Side-chain replacements in a minibinder against ClpV1

The starting design was a 64-residue minibinder, two helices joined by a loop, and it had no reliably modelled position on its target, the Clp R domain of the AAA+ ATPase ClpV1 from Pseudomonas aeruginosa. All the structures and binding outcomes here came from prediction, and none was measured.

Target sequence: FGKLNSLAYKAIEAATVFCKLRGNPYVELVHWFHQILQLPDSDLHQIVRQSGIDPARLAKDLTEALDRLPRGSTSITDLSSHVEEAVERGWVYGSLMFGESQVRTGYLVIGILKTPSLRHALTGLSAEFAKLKVEALTERFD

Starting binder sequence: SRERLERIIERFRDFWRGFILLMFFIINRDGEITEETLERAERIIERRVDRNVERNLDVLEELR

Predicted complex (target, then binder):
């Protein structure tokens, strides 16, 4: 019975609260990534540091993407399909490629980059994500 | 090989049941969770799990 690791779990819970406070109807990739990046010991935070991504530009891009989301909802309707698919792909690669029972934030990134529709959604949030190279990330997790 | 794929699919189903149930409780934590609400959630979970397996079957087979 697999689980998200504690950092990924904290991030999705925080993203859900954040989504509700903003009045957005769906928990989106941007909510989740925004919260993961607040965790300095997360795989994603470390990957951003090591990939040459400009953290100020990334933060600005994510804020602008958040501001484009619909508002006015009094409750969350569901996770977006992109979030659901990212969790699916993160589990698949984490469990089957890396032998892990828990989904780490780095596995989410790999799963997204290997899935064209998710990769386009991610780079649509910020062009800085185009600096991520799936081959280098795969070697990092062995 | 067929047995390994079936075990991988069962691990995937088990993970998804847990994740969807967790998200159900997180999203609905301000509301009342009743036996009727849980039964409805269980039906939704099984439908989603079946769909998620079908959507990923090619990748699960490739990585088995």
């Amino acid at each position: 019975f697999g689980k998200l690791n504690s950092l990924a779990y904290k991030a999705i819970e925080a993203a859900t609260v954040f989504c509700k406070l903003r009045g957005n109807p769906y928990v989106e990739l941007v909510h989740w990534f925004h919260q993961i990046l607040q965790l300095p010991d997360s795989d994603l935070h470390q990957i951003v540091r090591q990939s040459g991504i400009d953290p100020a530009r990334l933060a600005k891009d994510l804020t602008e993407a958040l501001d484009r989301l619909p508002r006015g909802s009094t409750s969350i309707t569901d996770l977006s399909s992109h979030v659901e698919e990212a969790v699916e792909r993160g589990w698949v690669y984490g469990s089957l490629m890396f032998g892990e029972s828990q989904v780490r934030t780095g596995y989410l990134v790999i799963g997204i980059l290997k899935t064209p529709s998710l990769r386009h959604a991610l780079t649509g949030l910020s062009a800085e994500f185009a600096k991520l190279k799936v081959e280098a990330l795969t070697e990092r997790f062995d | 090989s067929r047995e390994r794929l079936e075990r991988i699919i069962e691990r995937f189903r088990d993970f998804w049941r847990g994740f969807i149930l967790l998200m159900f409780f997180i999203i609905n934590r301000d509301g009342e969770i009743t036996e009727e609400t849980l039964e409805r959630a269980e039906r939704i979970i099984e439908r989603r799990v079946d769909r998620n397996v079908e959507r990923n079957l090619d990748v699960l087979e490739e990585l088995r």

Each mutant was built on the best design so far, the current lead, and compared with it. Replacements were always in the binder.

The first mutant carried V59E in helix 2, where the valine had no dependable contacts to report. The prediction flagged it as possibly making no difference to affinity. The binder's placement stayed uncertain, so little could be read into the added charge, and the start remained the lead.

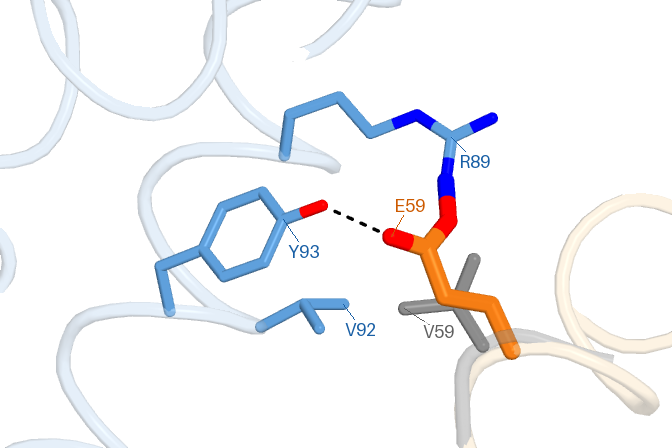
V59E with target R89, V92 and Y93, showing the old side chain in gray, the new one in orange and the target's residues in blue. Dashes in these pictures mark polar contacts in a single prediction; some don't hold up in repeat predictions, and the text doesn't count them.

R11F exchanged a helix 1 arginine, its partners also unknown, for an aromatic ring. Predicted binding after R11F was worse than that of the current lead. With neither version convincingly docked, no contact could explain the loss, and R11 stayed.

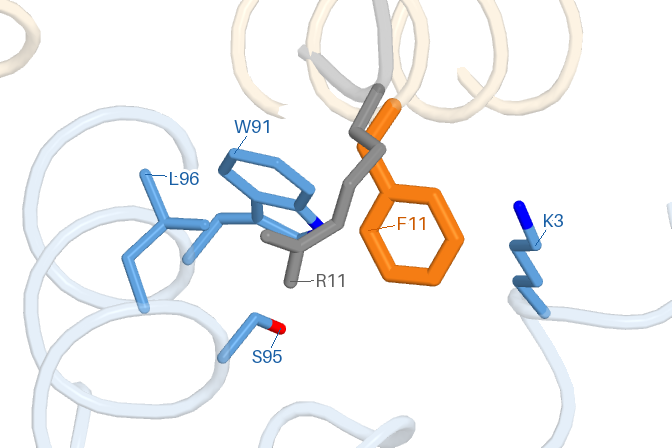
R11F with target K3, W91, S95 and L96.

I26H put a polar ring near the end of helix 1, in place of an isoleucine with no established contacts. Relative to the current lead, it probably bound the same, going by the model. The complex remained unresolved, and the replacement was dropped.

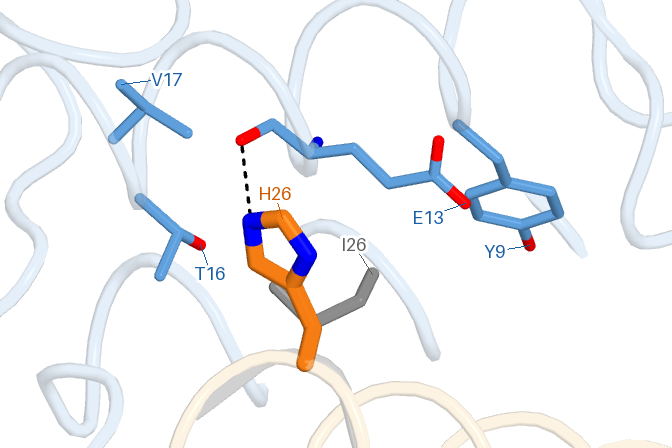
I26H with target Y9, E13, T16 and V17.

F12Y added a hydroxyl to a helix 1 phenylalanine whose contacts could not be assigned. It was best thought of as neutral for predicted binding and was not kept. A tie between two poorly placed binders said little about whether an interface would accept the hydroxyl.

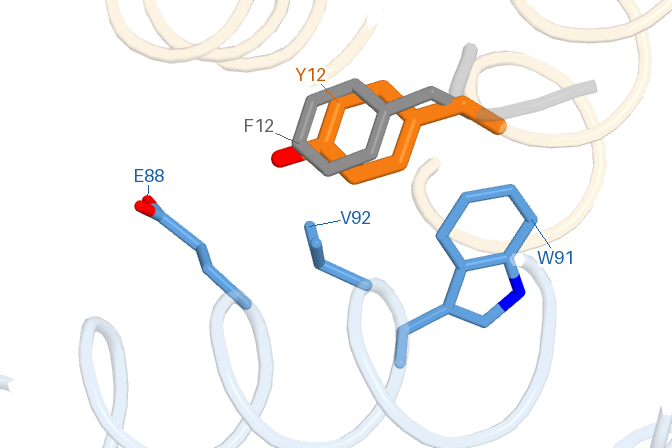
F12Y with target E88, W91 and V92.

D30Q took the negative charge off a loop residue, again one without a clear partner. The computed call was a possible lack of effect on affinity. The glutamine version found no definite position either, and D30 stayed.

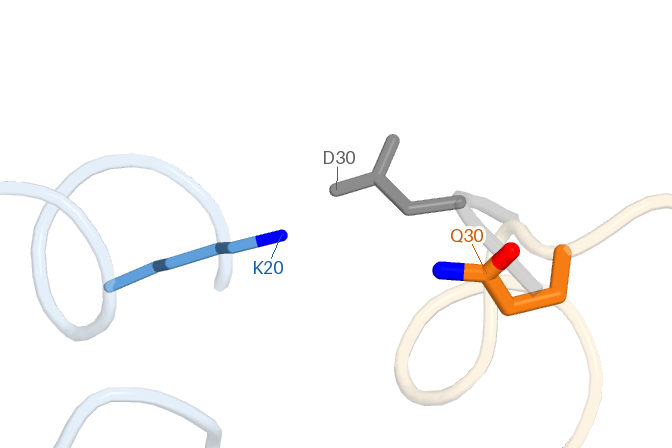
D30Q with target K20.

I20L moved the branch point of a helix 1 side chain whose contacts were undetermined. Modelled binding after I20L was better than that of the current lead. The binder now had a credible position on the target, although L20 itself made no consistent contact. The benefit may have been indirect, since leucine generally suits a helix better than beta-branched isoleucine does. I20L was carried forward.

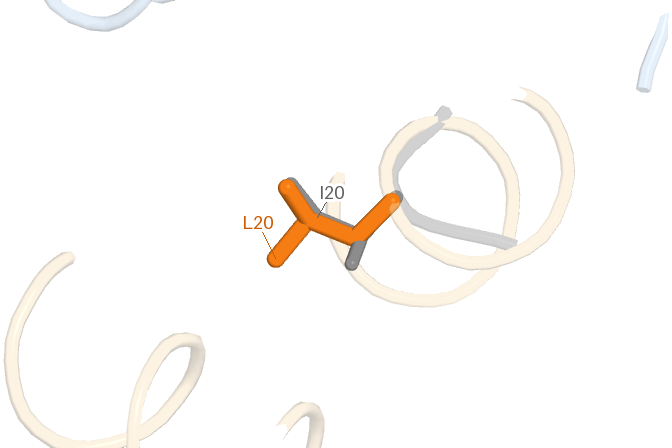
I20L, with no target residue near enough to be drawn.

The next mutant combined I26L in helix 1 with L60I in helix 2. Binder I26 had rested against target E13 and T16, while L60 had only grazed target V92 and L96. Relative to the current lead, the pair was predicted to bind far better. L26 kept the same partners, and I60 sat properly against V92 and L96. Binder F12 and N56 also reached target V92, and binder F15 reached target G2. A closer fit on the hydrophobic patch around V92 was a plausible reason, but neither replacement was tried alone, so the credit could not be divided. Both joined I20L in the lead.

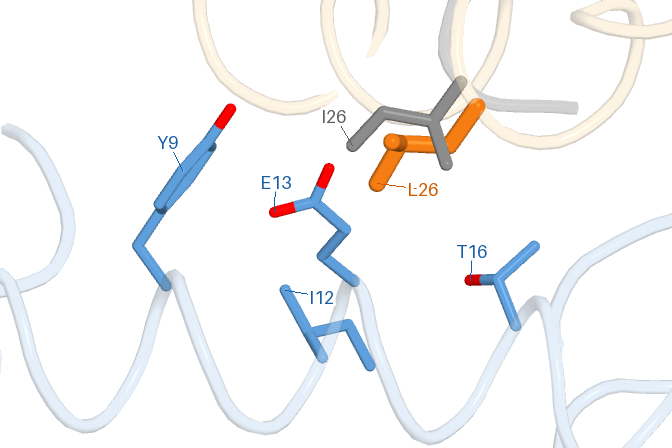
I26L with target Y9, I12, E13 and T16.

N52K changed a helix 2 asparagine that hydrogen-bonded to target E84 and E88 and lay against the latter. It amounted to a downgrade in predicted binding. The lysine formed salt bridges with both glutamates, but binder I8, R11 and F12 lost contact with target L96, W91 and E88, respectively. Fitting the longer side chain may have displaced helix 1, costing more than the charge pairing returned. N52 was retained.

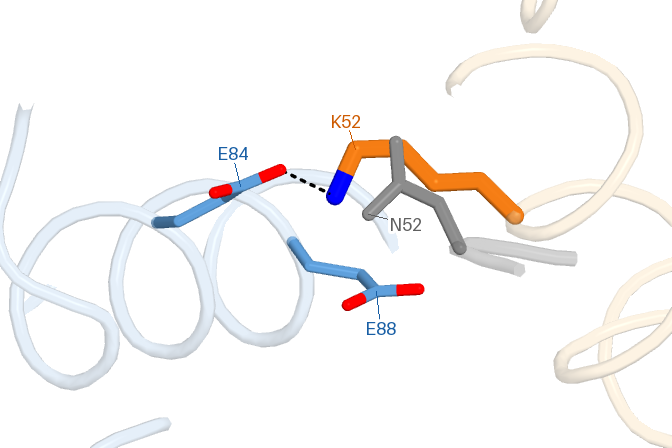
N52K with target E84 and E88.

F15W enlarged a helix 1 ring that nestled among target G2, K3, V87, W91 and V103. The model flagged a possible affinity loss. Tryptophan hydrogen-bonded to the backbone of target K3 and S101 and traded G2 for L4, while binder F12 came away from target E88 and V92, and binder L26 from target T16. The bigger ring probably fitted only at the expense of packing elsewhere, and F15 stayed.

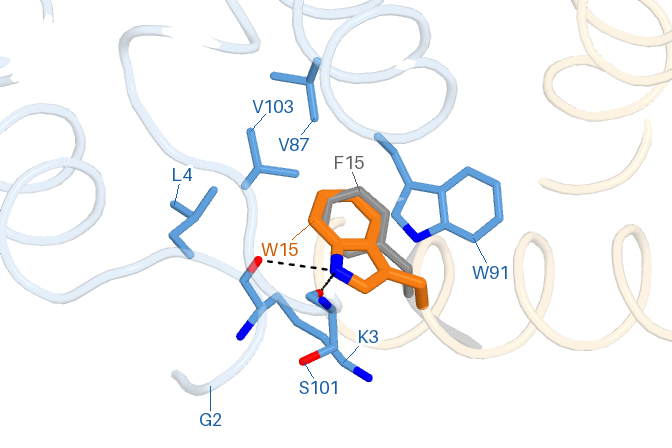
F15W with target G2, K3, L4, V87, W91, S101 and V103.

I60Y put an aromatic residue in helix 2 where isoleucine met target V92 and L96. Computed binding after I60Y was far worse than that of the current lead. Tyrosine touched the same two residues, but binder F12 and N56 lost their packing against target E88, and binder F15 left target G2. The likely trouble was a bulky, rigid ring propping the surfaces apart. The lead kept I60.

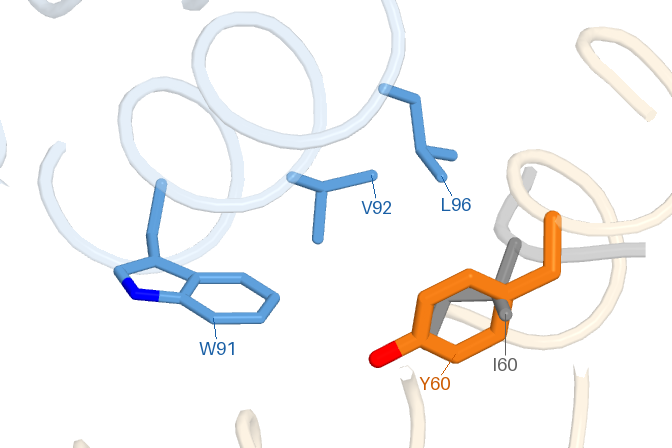
I60Y with target W91, V92 and L96.

L63M replaced a leucine near the end of helix 2 that leaned on target Y93 and L96. Relative to the current lead, it probably bound worse, according to the prediction. Methionine held both partners and added target M97, yet binder N52 lost its hydrogen bond to target E84, and binder F12 and F15 each gave up a contact. Extra reach at the edge seemed to disturb the center of the interface, and the mutant was set aside.

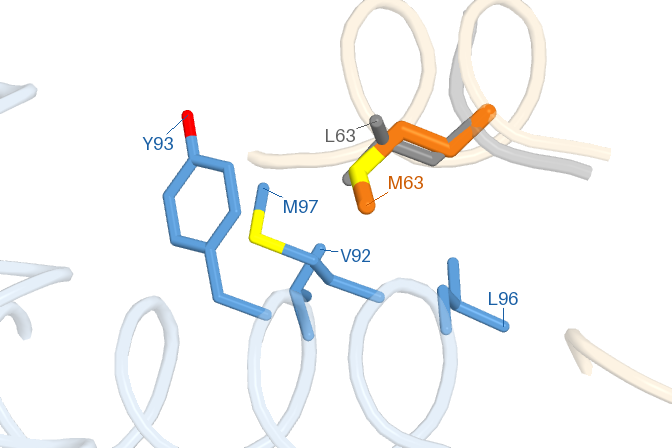
L63M with target V92, Y93, L96 and M97.

R11E reversed the charge of the helix 1 arginine, which by now lay along target W91. It counted as neutral for modelled binding and was not adopted. Glutamate also lay along W91, and the salt bridge from binder R29 to target E13 disappeared without an evident net cost. Given the earlier loss with phenylalanine, this position may have favored a flexible polar side chain of either charge.

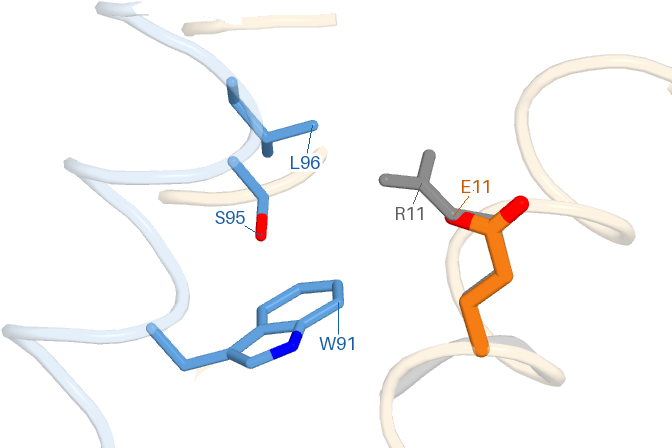
R11E with target W91, S95 and L96.

F12H altered the helix 1 phenylalanine that now spanned target E88, W91 and V92. The prediction flagged a possible affinity loss, and a large one. Histidine touched only W91, to which it hydrogen-bonded, while binder R11 lost its packing against W91 and binder N56 its packing against E88. A smaller, more polar ring apparently could not cover this surface, even with a hydrogen bond in return. F12 stayed.

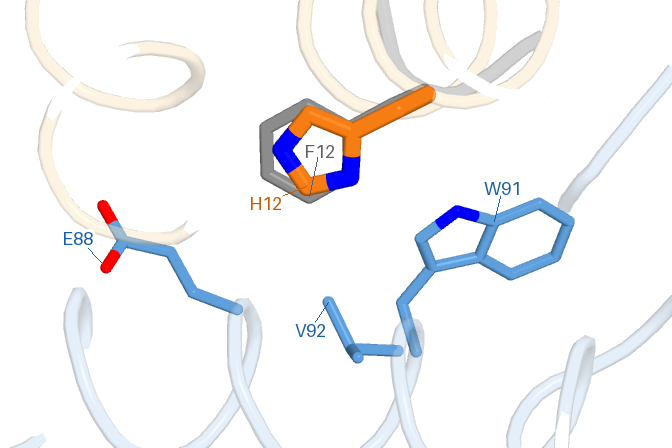
F12H with target E88, W91 and V92.

I27M changed an isoleucine at the end of helix 1 that sat against the target loop residues I76 and D78. Predicted binding afterward was worse than that of the current lead, so it was discarded. Methionine kept both contacts and made a backbone hydrogen bond with target K20, but binder F15 lost target G2 and binder F19 lost target L4. Those shifts gave no clear explanation, though a branched side chain may have fitted the loop better.

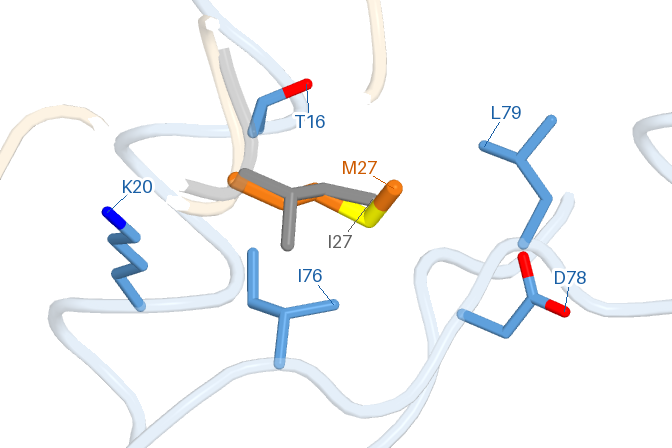
I27M with target T16, K20, I76, D78 and L79.

I27L and I60M came together, replacing the isoleucines that touched target I76 and D78 at one site and V92 and L96 at the other. Relative to the current lead, this mutant was expected to bind about the same. Both new residues kept those partners, and L27 added target T16. Similar nonaromatic, hydrophobic side chains seemed acceptable, although a gain at one position could have hidden a loss at the other. Neither was carried forward.

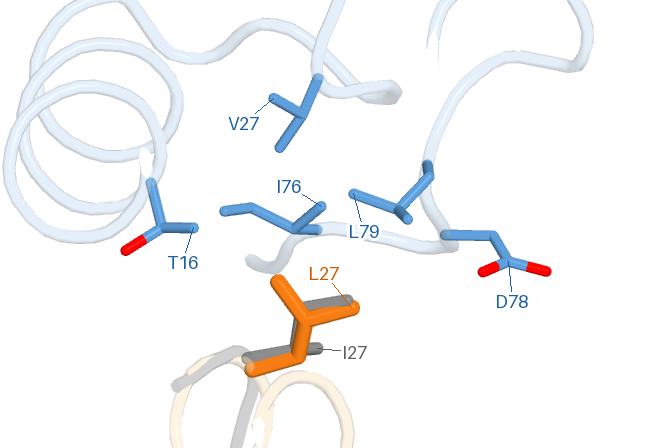
I27L with target T16, V27, I76, D78 and L79.

W16M replaced a tryptophan in the middle of helix 1 that pressed against target E84, V87 and E88. It was a large upgrade to predicted binding. Methionine kept V87 and E88 and released E84, which binder L20 and R48 now touched. Binder I8 reached target W91, though binder R55 lost its salt bridge to E84. The slimmer, flexible side chain probably let its neighbors settle closer to the target helix. W16M became part of the lead.

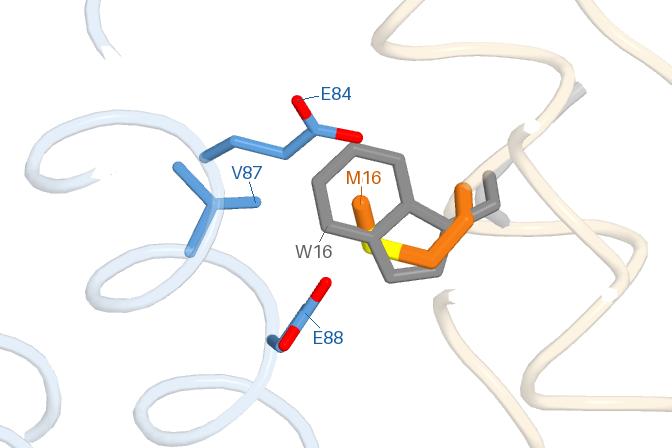
W16M with target E84, V87 and E88.

V59L lengthened a helix 2 valine that contacted target V92 and Y93. The model flagged it as possibly leaving affinity unchanged. Leucine added target R89, but binder L20 and N56 lost packing against target E84 and E88, respectively, and binder R29 lost its salt bridge to target E13. The gains and losses may simply have cancelled, and V59 stayed.

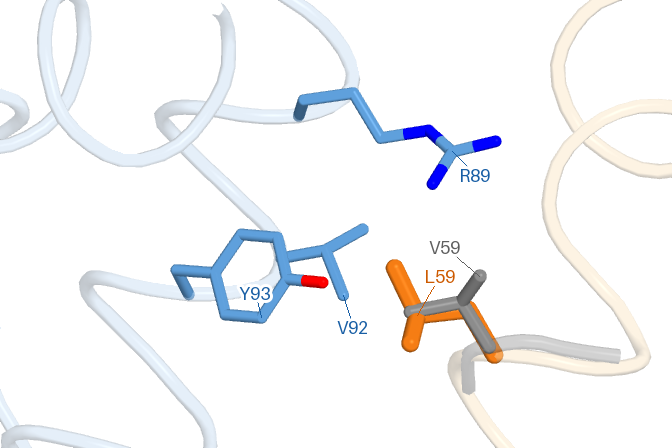
V59L with target R89, V92 and Y93.

F12S and I60G were made together, one in each helix. F12 had covered target E88, W91 and V92, and I60 had covered target V92 and L96. Computed binding after the pair was far worse than that of the current lead. Serine touched only W91, and glycine made no lasting contact. New hydrogen bonds from binder R4 to the backbone of target S95 and L96 did not compensate. Uncovering V92 from both sides was the likely cause, and glycine may also have loosened helix 2, but the two replacements' shares could not be separated. Both were rejected.

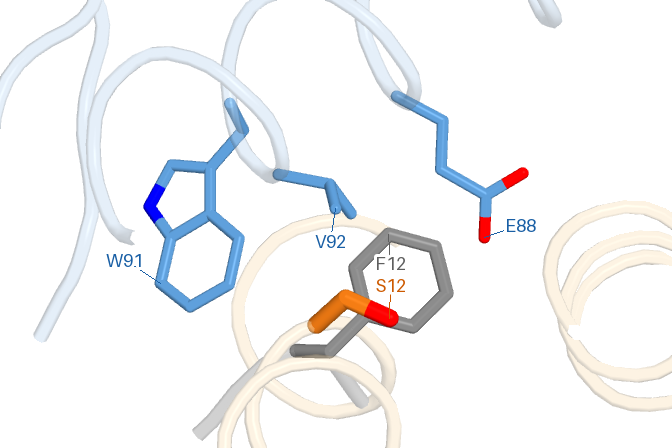
F12S with target E88, W91 and V92.

The best design overall was therefore the W16M mutant, which also carried I20L, I26L and L60I. It was predicted to bind far better than the start, with a confidently modelled interface.

Final binder sequence: SRERLERIIERFRDFMRGFLLLMFFLINRDGEITEETLERAERIIERRVDRNVERNLDVIEELR

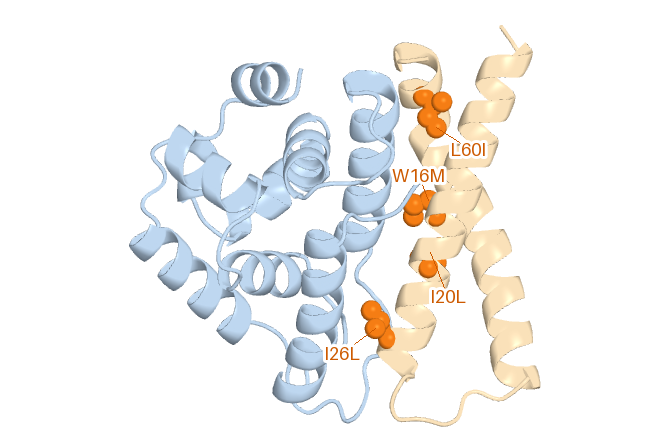
The whole final complex, with the target in pale blue, the binder in pale orange and the side chains from W16M, I20L, I26L and L60I as orange spheres.

Taken together, the predictions favored a binder that covered target V87, W91, V92 and L96 with hydrophobic side chains of the appropriate size. On binder helix 1, that meant phenylalanine at 12 and 15, both against target W91, methionine in preference to tryptophan at 16, and leucine in preference to isoleucine at 20. On helix 2, it meant a medium aliphatic residue such as isoleucine at 60, flanked by valine or leucine at 59 and leucine at 63. Toward the binder's loop, the branched L26 met target E13 and T16, and I27 met target I76 and D78. Binder F19 and M23 filled in around target L79, though neither was varied.

Polar residues bordered this surface. Asparagine at binder 52 was favored over lysine for engaging target E84 and E88, and binder N56 hydrogen-bonded to target E88 and R89. Binder R29, D30, R48 and R55 made salt bridges whose individual worth was not established, while position 11 accepted either charge.

The changes to avoid, by these predictions, were bulky rings at binder 16 or 60, a larger ring at 15, phenylalanine at 11, methionine at 27 or 63, histidine at 12, and cutting back 12 and 60 together. A new hydrogen bond or salt bridge repeatedly failed to improve predicted binding when packing around binder F12 and F15 was lost along with it.